# Mutating an antibody Fv against a SPOR domain

The antibody covers a surface made of the target's N-terminus, neighbouring strands bearing several lysines, and a helical patch where acidic residues flank a phenylalanine. The target is a SPOR domain-containing protein from Bacillota, and the sequence may represent just one domain of it. Every structure and effect described here is computed, and none is measured.

Target sequence: MWTAIYMVEGAEAAKELGEKLKAEGFLVKVKPFAKEGDNIVYKILVPEFEADDAQTVLIDLGLGY

Starting Fv: VH: QVQLVQSGAEVKKPGASVKVSCKAFGYFFIYDDLHWVRQAPGQGLEWVGWIDPLNGDTNYAQKFQGRVTMTRDTSISTAYMELSRLRSDDTAVYYCARLLDFPSRFDIWGQGTMVTVSS VL: DIQMTQSPSSVSASVGDRVTIACRASESISNRLNWYQQRPGKAPQLLIYAASTLQSGVPSRFSGSGSGTDFTLTINSLQPEDFATYYCQQVSREPATFGGGTKLEIK

Here is the predicted structure of the unmutated complex.
């Protein structure tokens, strides 16, 4: 099961966040979610059983909404 | 309107193969994983596996490894499940279901495809 | 694989009754538990996700509770359309296993 834990605008920003989460030890997928004008919003996915831990890491990185 | 429309009922002999289609409407097909679930007559629900329509990645329940193949054609927003070497206990209704994430749930189901395997 | 034990397997009830259905996971699944309703001859329909969140369009007489291993679906004031089979499903780990189902029959 893959589940989204964060959304980010732009492919480069999505790739960068994905690499940060991989460096923390998570399996990560990055997929398109929506188009906002000329930009694509991406969702950042992790395995469902890791989602709570990954969310905690996002907060620790200062990437909360 | 978001919906999944499946191919019609099939009658097969043991040892044959069946290929069930699932066409998506009303959402961007590549955005969400598509799962397959079956239900033998009078029985419960059994998870078969999933396909990621974006890249074609799959994962199958161990029970189906080596007999099931999931594919898609993104140009027509259609996923397929093929089950080979059919046995009488493969008789079931086969459903496709969209996985909506955040959090994970099967929010849209196809109408089901009855596959009957009879000798 | 995570085993999902659902009870009772069937229950008879009358319109207006309150019904409680239990689902237990063989290991902790946090809140990754969904409930589905299946009417005869129809596909399952999502009722509740994340243990307690009602799907859009689901009547408020349905509620879910629990976390970890023990979960409950409650239907308050049964209506005629509620006579169906109910399934729990864990989505924490693959395979995304279902409970054995609870058939709710009119008394």
């Amino acid at each position: 099961m893959w589940t989204a834990i964060y959304m980010v605008e732009g492919a480069e920003a999505a790739k960068e966040l994905g690499e940060k989460l991989k460096a923390e030890g998570f399996l990560v997928k990055v997929k398109p979610f929506a188009k906002e004008g000329d930009n694509i919003v991406y969702k950042i996915l992790v395995p469902e059983f890791e989602a709570d831990d990954a969310q905690t890491v996002l907060i620790d990185l200062g990437l909360g909404y | 309107q978001v919906q999944l429309v499946q191919s019609g009922a099939e009658v097969k002999k043991p040892g044959a193969s069946v290929k069930v289609s699932c066409k998506a409407f009303g959402y961007f097909f590549i955005y969400d994983d598509l799962h397959w679930v079956r239900q033998a007559p009078g029985q419960g629900l059994e998870w078969v596996g999933w396909i990621d329509p974006l890249n074609g990645d799959t994962n199958y329940a161990q029970k189906f490894q080596g007999r099931v193949t999931m594919t898609r054609d993104t140009s027509i927003s259609t996923a397929y499940m093929e089950l080979s070497r059919l046995r009488s206990d493969d008789t079931a209704v086969y459903y496709c279901a969209r996985l909506l994430d955040f959090p994970s749930r099967f929010d849209i189901w196809g109408q089901g495809t009855m596959v009957t395997v009879s000798s | 694989d995570i085993q999902m034990t659902q009870s009772p397997s069937s229950v008879s009830a009358s319109v207006g009754d309150r019904v409680t259905i239990a689902c237990r996971a063989s290991e902790s699944i946090s809140n990754r538990l969904n409930w589905y309703q299946q009417r005869p001859g129809k596909a399952p329909q999502l009722l509740i996700y994340a243990a307690s969140t009602l799907q859009s369009g689901v009547p408020s007489r349905f509620s879910g509770s629990g976390s970890g291993t023990d979960f409950t679906l409650t239907i308050n004031s049964l209506q005629p359309e509620d006579f169906a089979t109910y399934y729990c499903q864990q989505v924490s780990r693959e395979p995304a296993t279902f409970g054995g189902g609870t058939k709710l029959e009119i008394k």

Numbering runs sequentially along each chain rather than following an antibody scheme. Each variant is built on, and compared with, the best design so far, called the reference.

## 1. Heavy D101E

Heavy D101E is predicted to be neutral, so the starting design remains the reference. In CDR-H3, Asp101 forms a salt bridge with target Lys43 and rests against Thr3, Ala4 and that lysine. Glutamate, one methylene longer, loses the packing against Lys43 but keeps the bridge and the other contacts. The site appears to accept either length of acid.

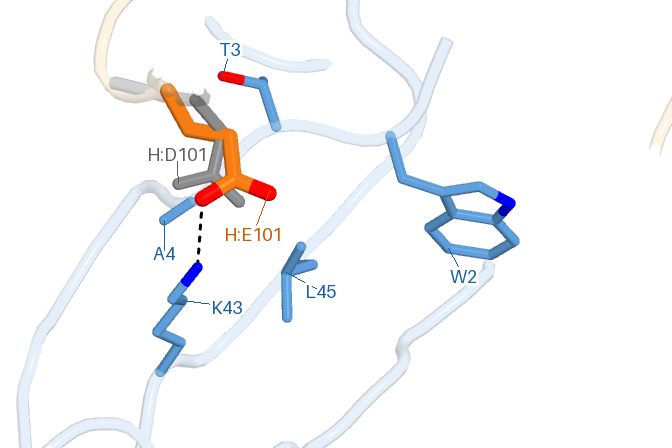
Heavy D101E, with the old side chain in gray, the new one in orange, and target residues including Thr3, Ala4 and Lys43 in blue. Throughout, dashed lines are the polar contacts of just the one model drawn; the discussion ignores those that don't recur across predictions.

## 2. Heavy D101L

Heavy D101L is predicted to impair binding severely. Leucine is close to aspartate in shape but cannot pair with target Lys43, and the variant yields no reliable model of the complex. Together with the glutamate result, this suggests that charge matters more here than exact size.

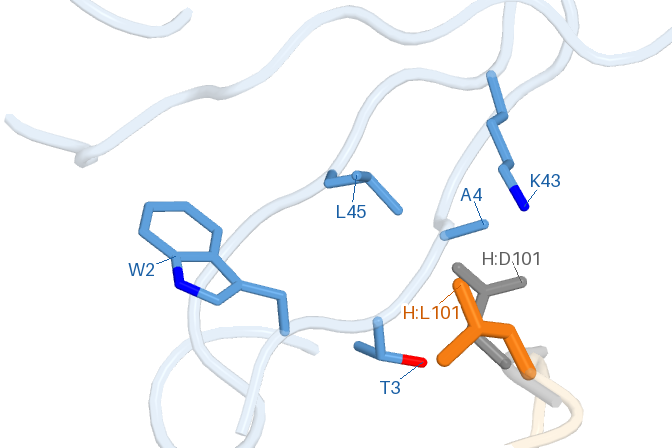
Heavy D101L beside target Thr3, Ala4, Lys43 and Leu45.

## 3. Heavy D52K/F106Y and light R32Y

Combining heavy D52K/F106Y with light R32Y is predicted to be strongly deleterious. In the reference, heavy Asp52 pairs with target Lys29 and Lys31, light Arg32 pairs with target Glu48 and Asp52, and heavy Phe106 touches target Met1.

The variant cannot be placed with confidence. Putting a lysine opposite lysines while removing the acidic patch's positive partner is a plausible cause, though the individual effects cannot be separated.

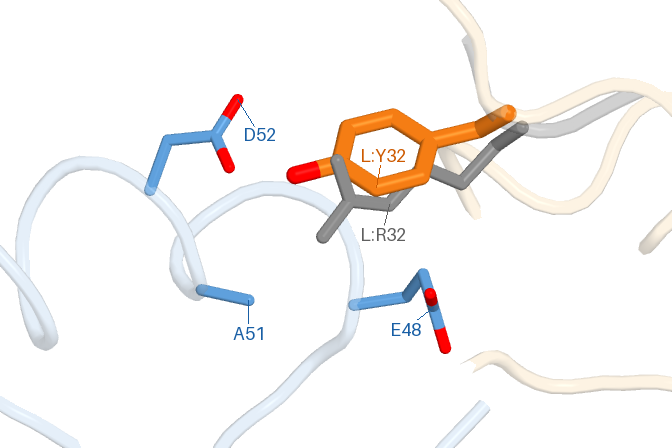
Light R32Y, overlaid on the reference pose, near target Glu48, Ala51 and Asp52.

## 4. Heavy D33Y/F106Y and light R93M

Heavy D33Y/F106Y with light R93M is predicted to weaken binding greatly. Heavy Asp33 in CDR-H1 normally bridges to target Lys31, while heavy Phe106 meets target Met1 and light Arg93 lies against target Phe49. No dependable structure shows the new contacts. Losing another acid opposite a lysine may matter, as may the hydroxyl at heavy 106, shared with the previous variant.

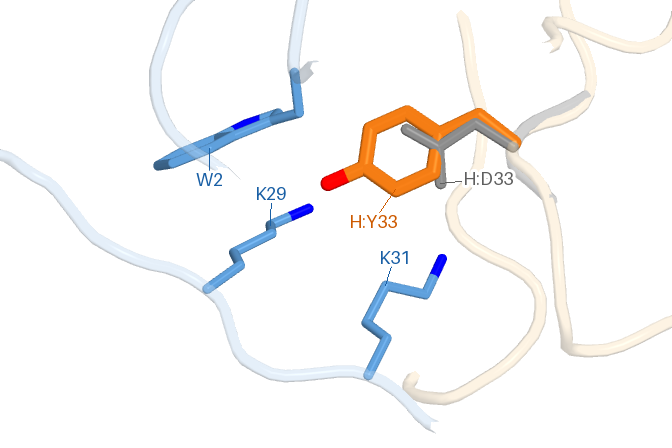
Heavy D33Y on the reference pose, with target Trp2, Lys29 and Lys31.

## 5. Heavy L99Y/P103T and light V91N

The variant carrying heavy L99Y/P103T and light V91N is predicted to impair binding. Heavy Tyr99 and light Asn91 still touch target Met1, and the asparagine adds a hydrogen bond to target Glu48. Heavy Thr103 loses the proline's glancing contact with target Thr3 and Glu48.

Nearby, heavy Asp101 gains backbone hydrogen bonds, but heavy Phe102 loses its hold on target Thr3 and Ile5, and heavy Tyr31 leaves target Phe33. Removing proline may loosen CDR-H3, although these mixed changes give no clear explanation.

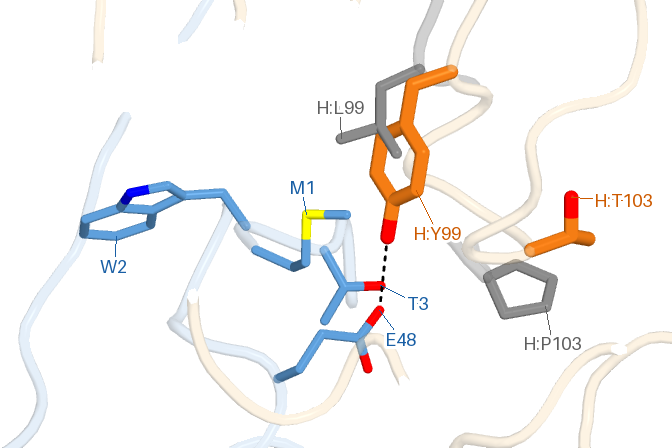
Heavy L99Y/P103T with target Met1, Trp2, Thr3 and Glu48.

## 6. Heavy F102Y and light T53N/E94Y

Heavy F102Y plus light T53N/E94Y is predicted to be deleterious. Heavy Tyr102 keeps its contacts with target Thr3 and Ile5 but trades Ala4 for Gln55. Light position 53 has no persistent contact before or after.

Light Tyr94 hydrogen-bonds to the backbone of target Trp2, where glutamate bonded to that of Met1, and light Ser30 loses its bond to target Asp52. An acid may suit the N-terminus better, since a free terminal amine can carry positive charge.

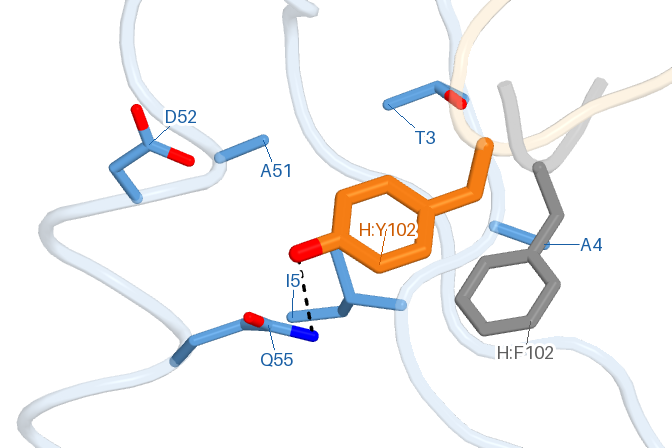
Heavy F102Y among target Thr3, Ala4, Ile5 and Gln55.

## 7. Light R32H/R93P/E94D

Light R32H/R93P/E94D is predicted to weaken binding sharply. The original residues engage target Glu48 and Asp52, Phe49, and Met1, respectively, and no trustworthy pose emerges for their replacements. Proline restricts the backbone and could distort CDR-L3, but this variant cannot single it out.

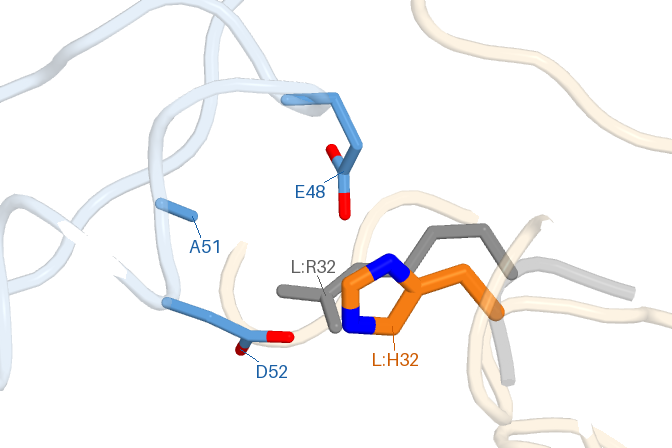
Light R32H superimposed on the reference pose, beside target Glu48 and Asp52.

## 8. Heavy Y31L/D32N and light R32H

Heavy Y31L/D32N with light R32H is predicted to improve binding, and becomes the reference. Heavy Leu31 keeps contact with target Pro32, gives up Phe33, and bonds through its backbone to Lys43. Heavy Asn32 loses the aspartate's salt bridge to that lysine. Light His32 replaces the arginine's salt bridges to target Glu48 and Asp52 with hydrogen bonds.

Meanwhile, heavy Asp101 takes over the backbone bond to target Thr3 from heavy Phe102, pairs backbones with target Ala4, and reaches Leu45. This closer fit along the strand may outweigh the lost charge pairs. Histidine at light 32 is evidently tolerable in this setting.

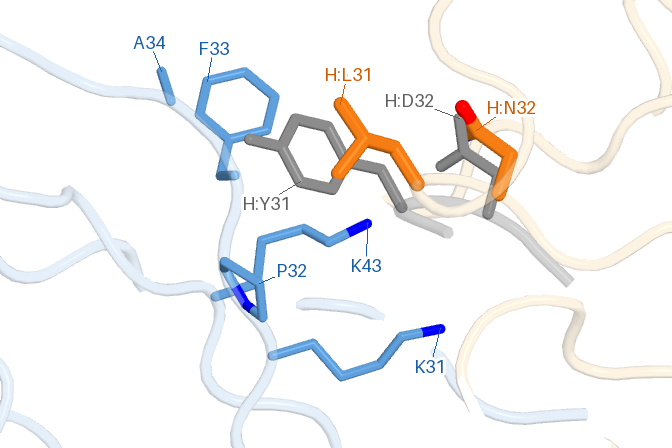
Heavy Y31L/D32N near target Pro32, Phe33 and Lys43.

## 9. Heavy W50D/S104F and light E94Y

Heavy W50D/S104F with light E94Y is predicted to be highly deleterious. In the reference, heavy Trp50 lies against target Trp2, heavy Ser104 hydrogen-bonds to target Thr3 and Glu48, and light Glu94 holds target Met1. The new arrangement is uncertain, but the mutations remove an aromatic contact and put rings into polar sites, any of which could be costly.

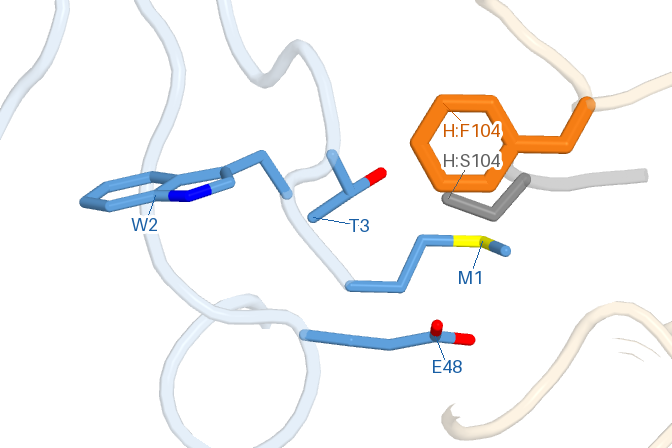
Heavy S104F with target Met1, Thr3 and Glu48.

## 10. Heavy F102V and light S30F/E94W

Binding is predicted to weaken greatly with heavy F102V and light S30F/E94W. No reliable complex is obtained, so the explanation rests on the old contacts. Valine offers less surface than heavy Phe102 presents to target Ala4, Ile5 and Tyr65. The light mutations remove the hydroxyl that bonds to target Asp52 and the acid beside target Met1.

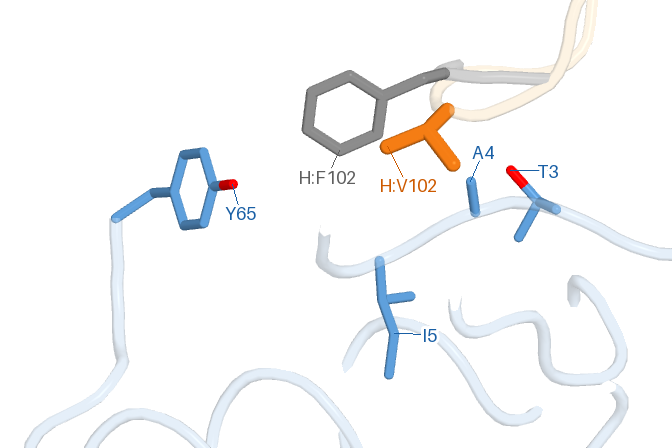
Heavy F102V placed on the reference pose, near target Ala4, Ile5 and Tyr65.

## 11. Heavy F102Y and light V91E/A96W

Heavy F102Y with light V91E/A96W is predicted to impair binding severely. Heavy Phe102 covers target Ala4 and Ile5, light Val91 touches target Met1 and Glu48, and light Ala96 only grazes that methionine. Glutamate could repel Glu48 and tryptophan could crowd Met1, though there is no dependable model to confirm either idea.

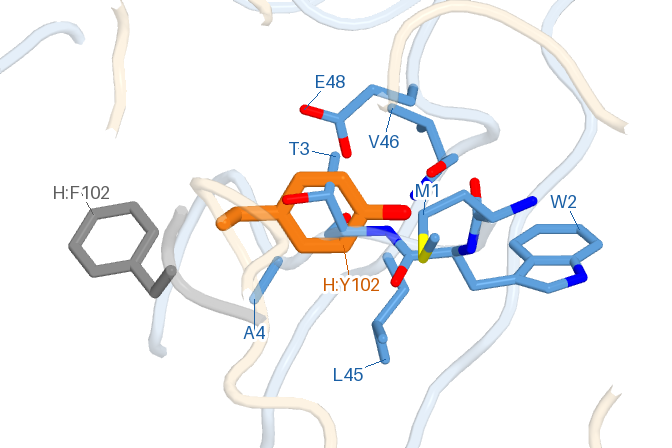
Heavy F102Y overlaid on the reference pose, with target Thr3, Ala4 and Leu45.

## 12. Heavy D33Y/L54Y/S104F

Heavy D33Y/L54Y/S104F is predicted to be strongly deleterious. Target Lys31 normally pairs with heavy Asp33 and leans on heavy Leu54, and both partners change here. Phenylalanine also lacks the hydrogen-bonding hydroxyl of heavy Ser104. The pose is unresolved, but D33Y and S104F each recur in large predicted losses, hinting that these sites prefer small polar residues.

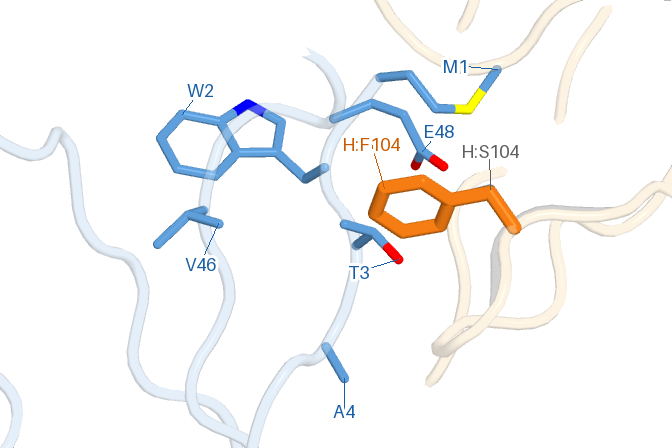
Heavy S104F on the reference pose, beside target Met1, Thr3 and Glu48.

## 13. Heavy L31Y and light S92Y/R93S

Heavy L31Y with light S92Y/R93S is predicted to weaken binding drastically. Light Ser92 and Arg93 both engage target Phe49 in the reference. Now light Tyr92 meets target Lys35 and light Ser93 has no stable partner, while heavy Tyr31 brushes target Leu27 instead of Pro32 and Lys43. Heavy His35 and Ser104 also let go of target Met1. The whole antibody seems to have shifted, perhaps because the arginine's long side chain helped locate it.

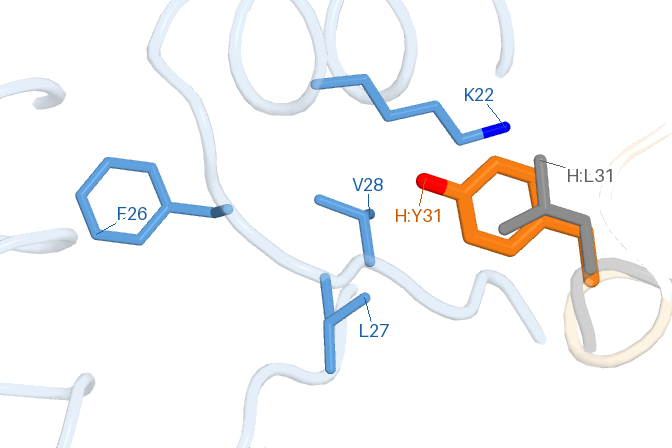
Heavy L31Y, with the reference antibody laid onto the new pose, near target Phe26, Leu27 and Val28.

## 14. Heavy L31N/S104G and light H32Y

Together, heavy L31N/S104G and light H32Y are predicted to impair binding greatly. Heavy Leu31 contacts target Pro32 and Lys43, while heavy Ser104 and light His32 both hydrogen-bond to target Glu48. The new contacts cannot be assigned reliably. Glycine removes the hydroxyl and tyrosine may be too long to replace histidine, so the network around Glu48 probably suffers.

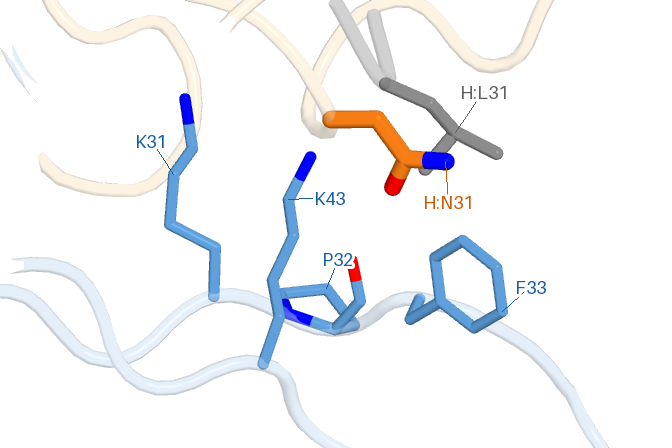
Heavy L31N beside target Pro32, Phe33 and Lys43.

## 15. Light S92Y

Light S92Y alone is predicted to strengthen binding, and is carried forward. This CDR-L3 residue keeps its backbone-to-backbone hydrogen bond with target Phe49 and now packs against it too. The added aromatic contact probably explains the gain, despite some lost packing elsewhere on target Met1 and Glu48. The loss in variant 13 therefore appears to depend on the accompanying mutations.

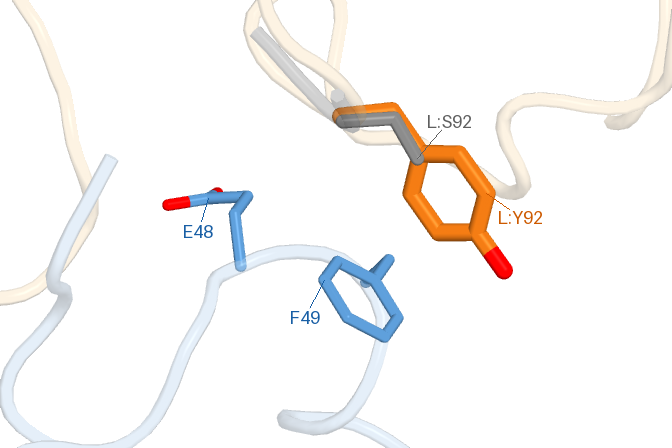
Light S92Y with target Glu48 and Phe49.

## 16. Heavy L31Y/L99Q and light E94D

Heavy L31Y/L99Q with light E94D is predicted to be beneficial, making it the new reference. The restored heavy Tyr31 spreads over target Pro32, Phe33 and Ala34 while retaining the backbone bond to Lys43. Heavy Gln99 exchanges packing on target Met1 for a hydrogen bond to the Trp2 backbone. Light Asp94 still bonds to the backbone of target Met1 but no longer packs against it.

Heavy Asp57 gains a salt bridge to target Lys29 and heavy Trp50 reaches target Met1, although heavy Asp101 loses the backbone bonds acquired in variant 8. No single mutation can take the credit. Still, L31Y and E94D are tolerated here, which casts suspicion on the replacement of light Arg93 in variants 7 and 13.

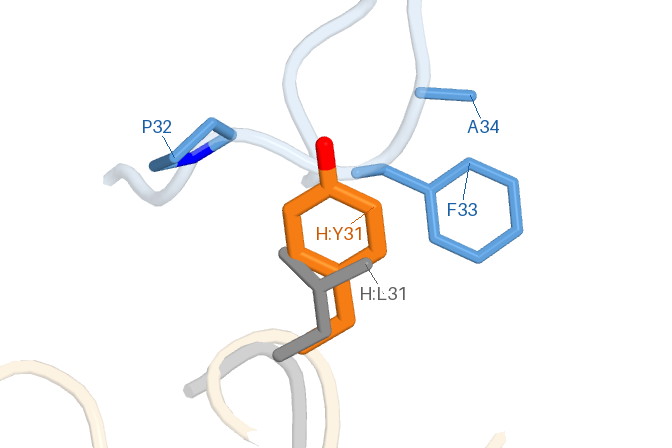
Heavy L31Y alongside target Pro32, Phe33 and Ala34.

## The resulting design

Variant 16 is the best overall, with a confidently modelled interface and far better predicted binding than the start. It carries heavy D32N/L99Q and light R32H/S92Y/E94D, with heavy position 31 back at tyrosine.

Final Fv: VH: QVQLVQSGAEVKKPGASVKVSCKAFGYFFIYNDLHWVRQAPGQGLEWVGWIDPLNGDTNYAQKFQGRVTMTRDTSISTAYMELSRLRSDDTAVYYCARQLDFPSRFDIWGQGTMVTVSS VL: DIQMTQSPSSVSASVGDRVTIACRASESISNHLNWYQQRPGKAPQLLIYAASTLQSGVPSRFSGSGSGTDFTLTINSLQPEDFATYYCQQVYRDPATFGGGTKLEIK

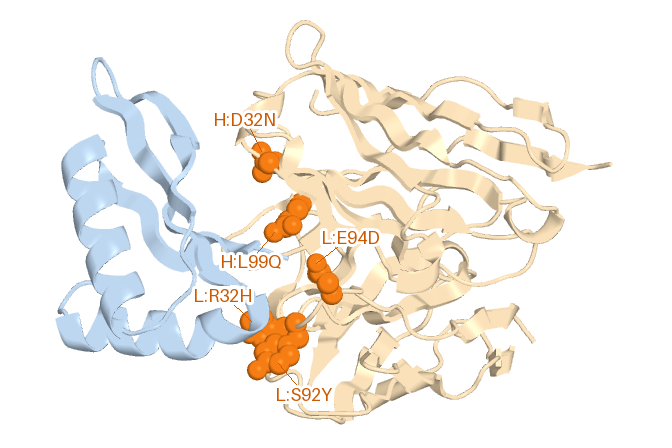
The final complex, with the target in pale blue, the antibody in pale orange, and side chains that differ from the start as orange spheres.

## What this target wants from a binder

The predictions favor acids facing the target's lysines: heavy 33, 52 and 57 for Lys29 and Lys31, and heavy 101 for Lys43. The evidence is cleanest at heavy 101, where aspartate or glutamate serves and leucine does not. The acid at heavy 32 appears dispensable.

They also favor aromatic residues on nonpolar patches. Light Tyr92 on target Phe49 is the one gain isolated to a single mutation, while heavy Tyr31, Trp50 and Phe102 cover target Phe33, Trp2 and Ile5, respectively. Compact hydrogen-bonding side chains at light 30, light 32 and heavy 104 suit the acidic helix, and an acid at light 94 with glutamine at heavy 99 suits the N-terminal backbone.

The predictions disfavor positive charge opposite the lysines, bulky rings at heavy 33 and 104 or light 30 and 94, tyrosine at light 32, and removal of light Arg93. These cautions come from combined mutations, so each remains an inference.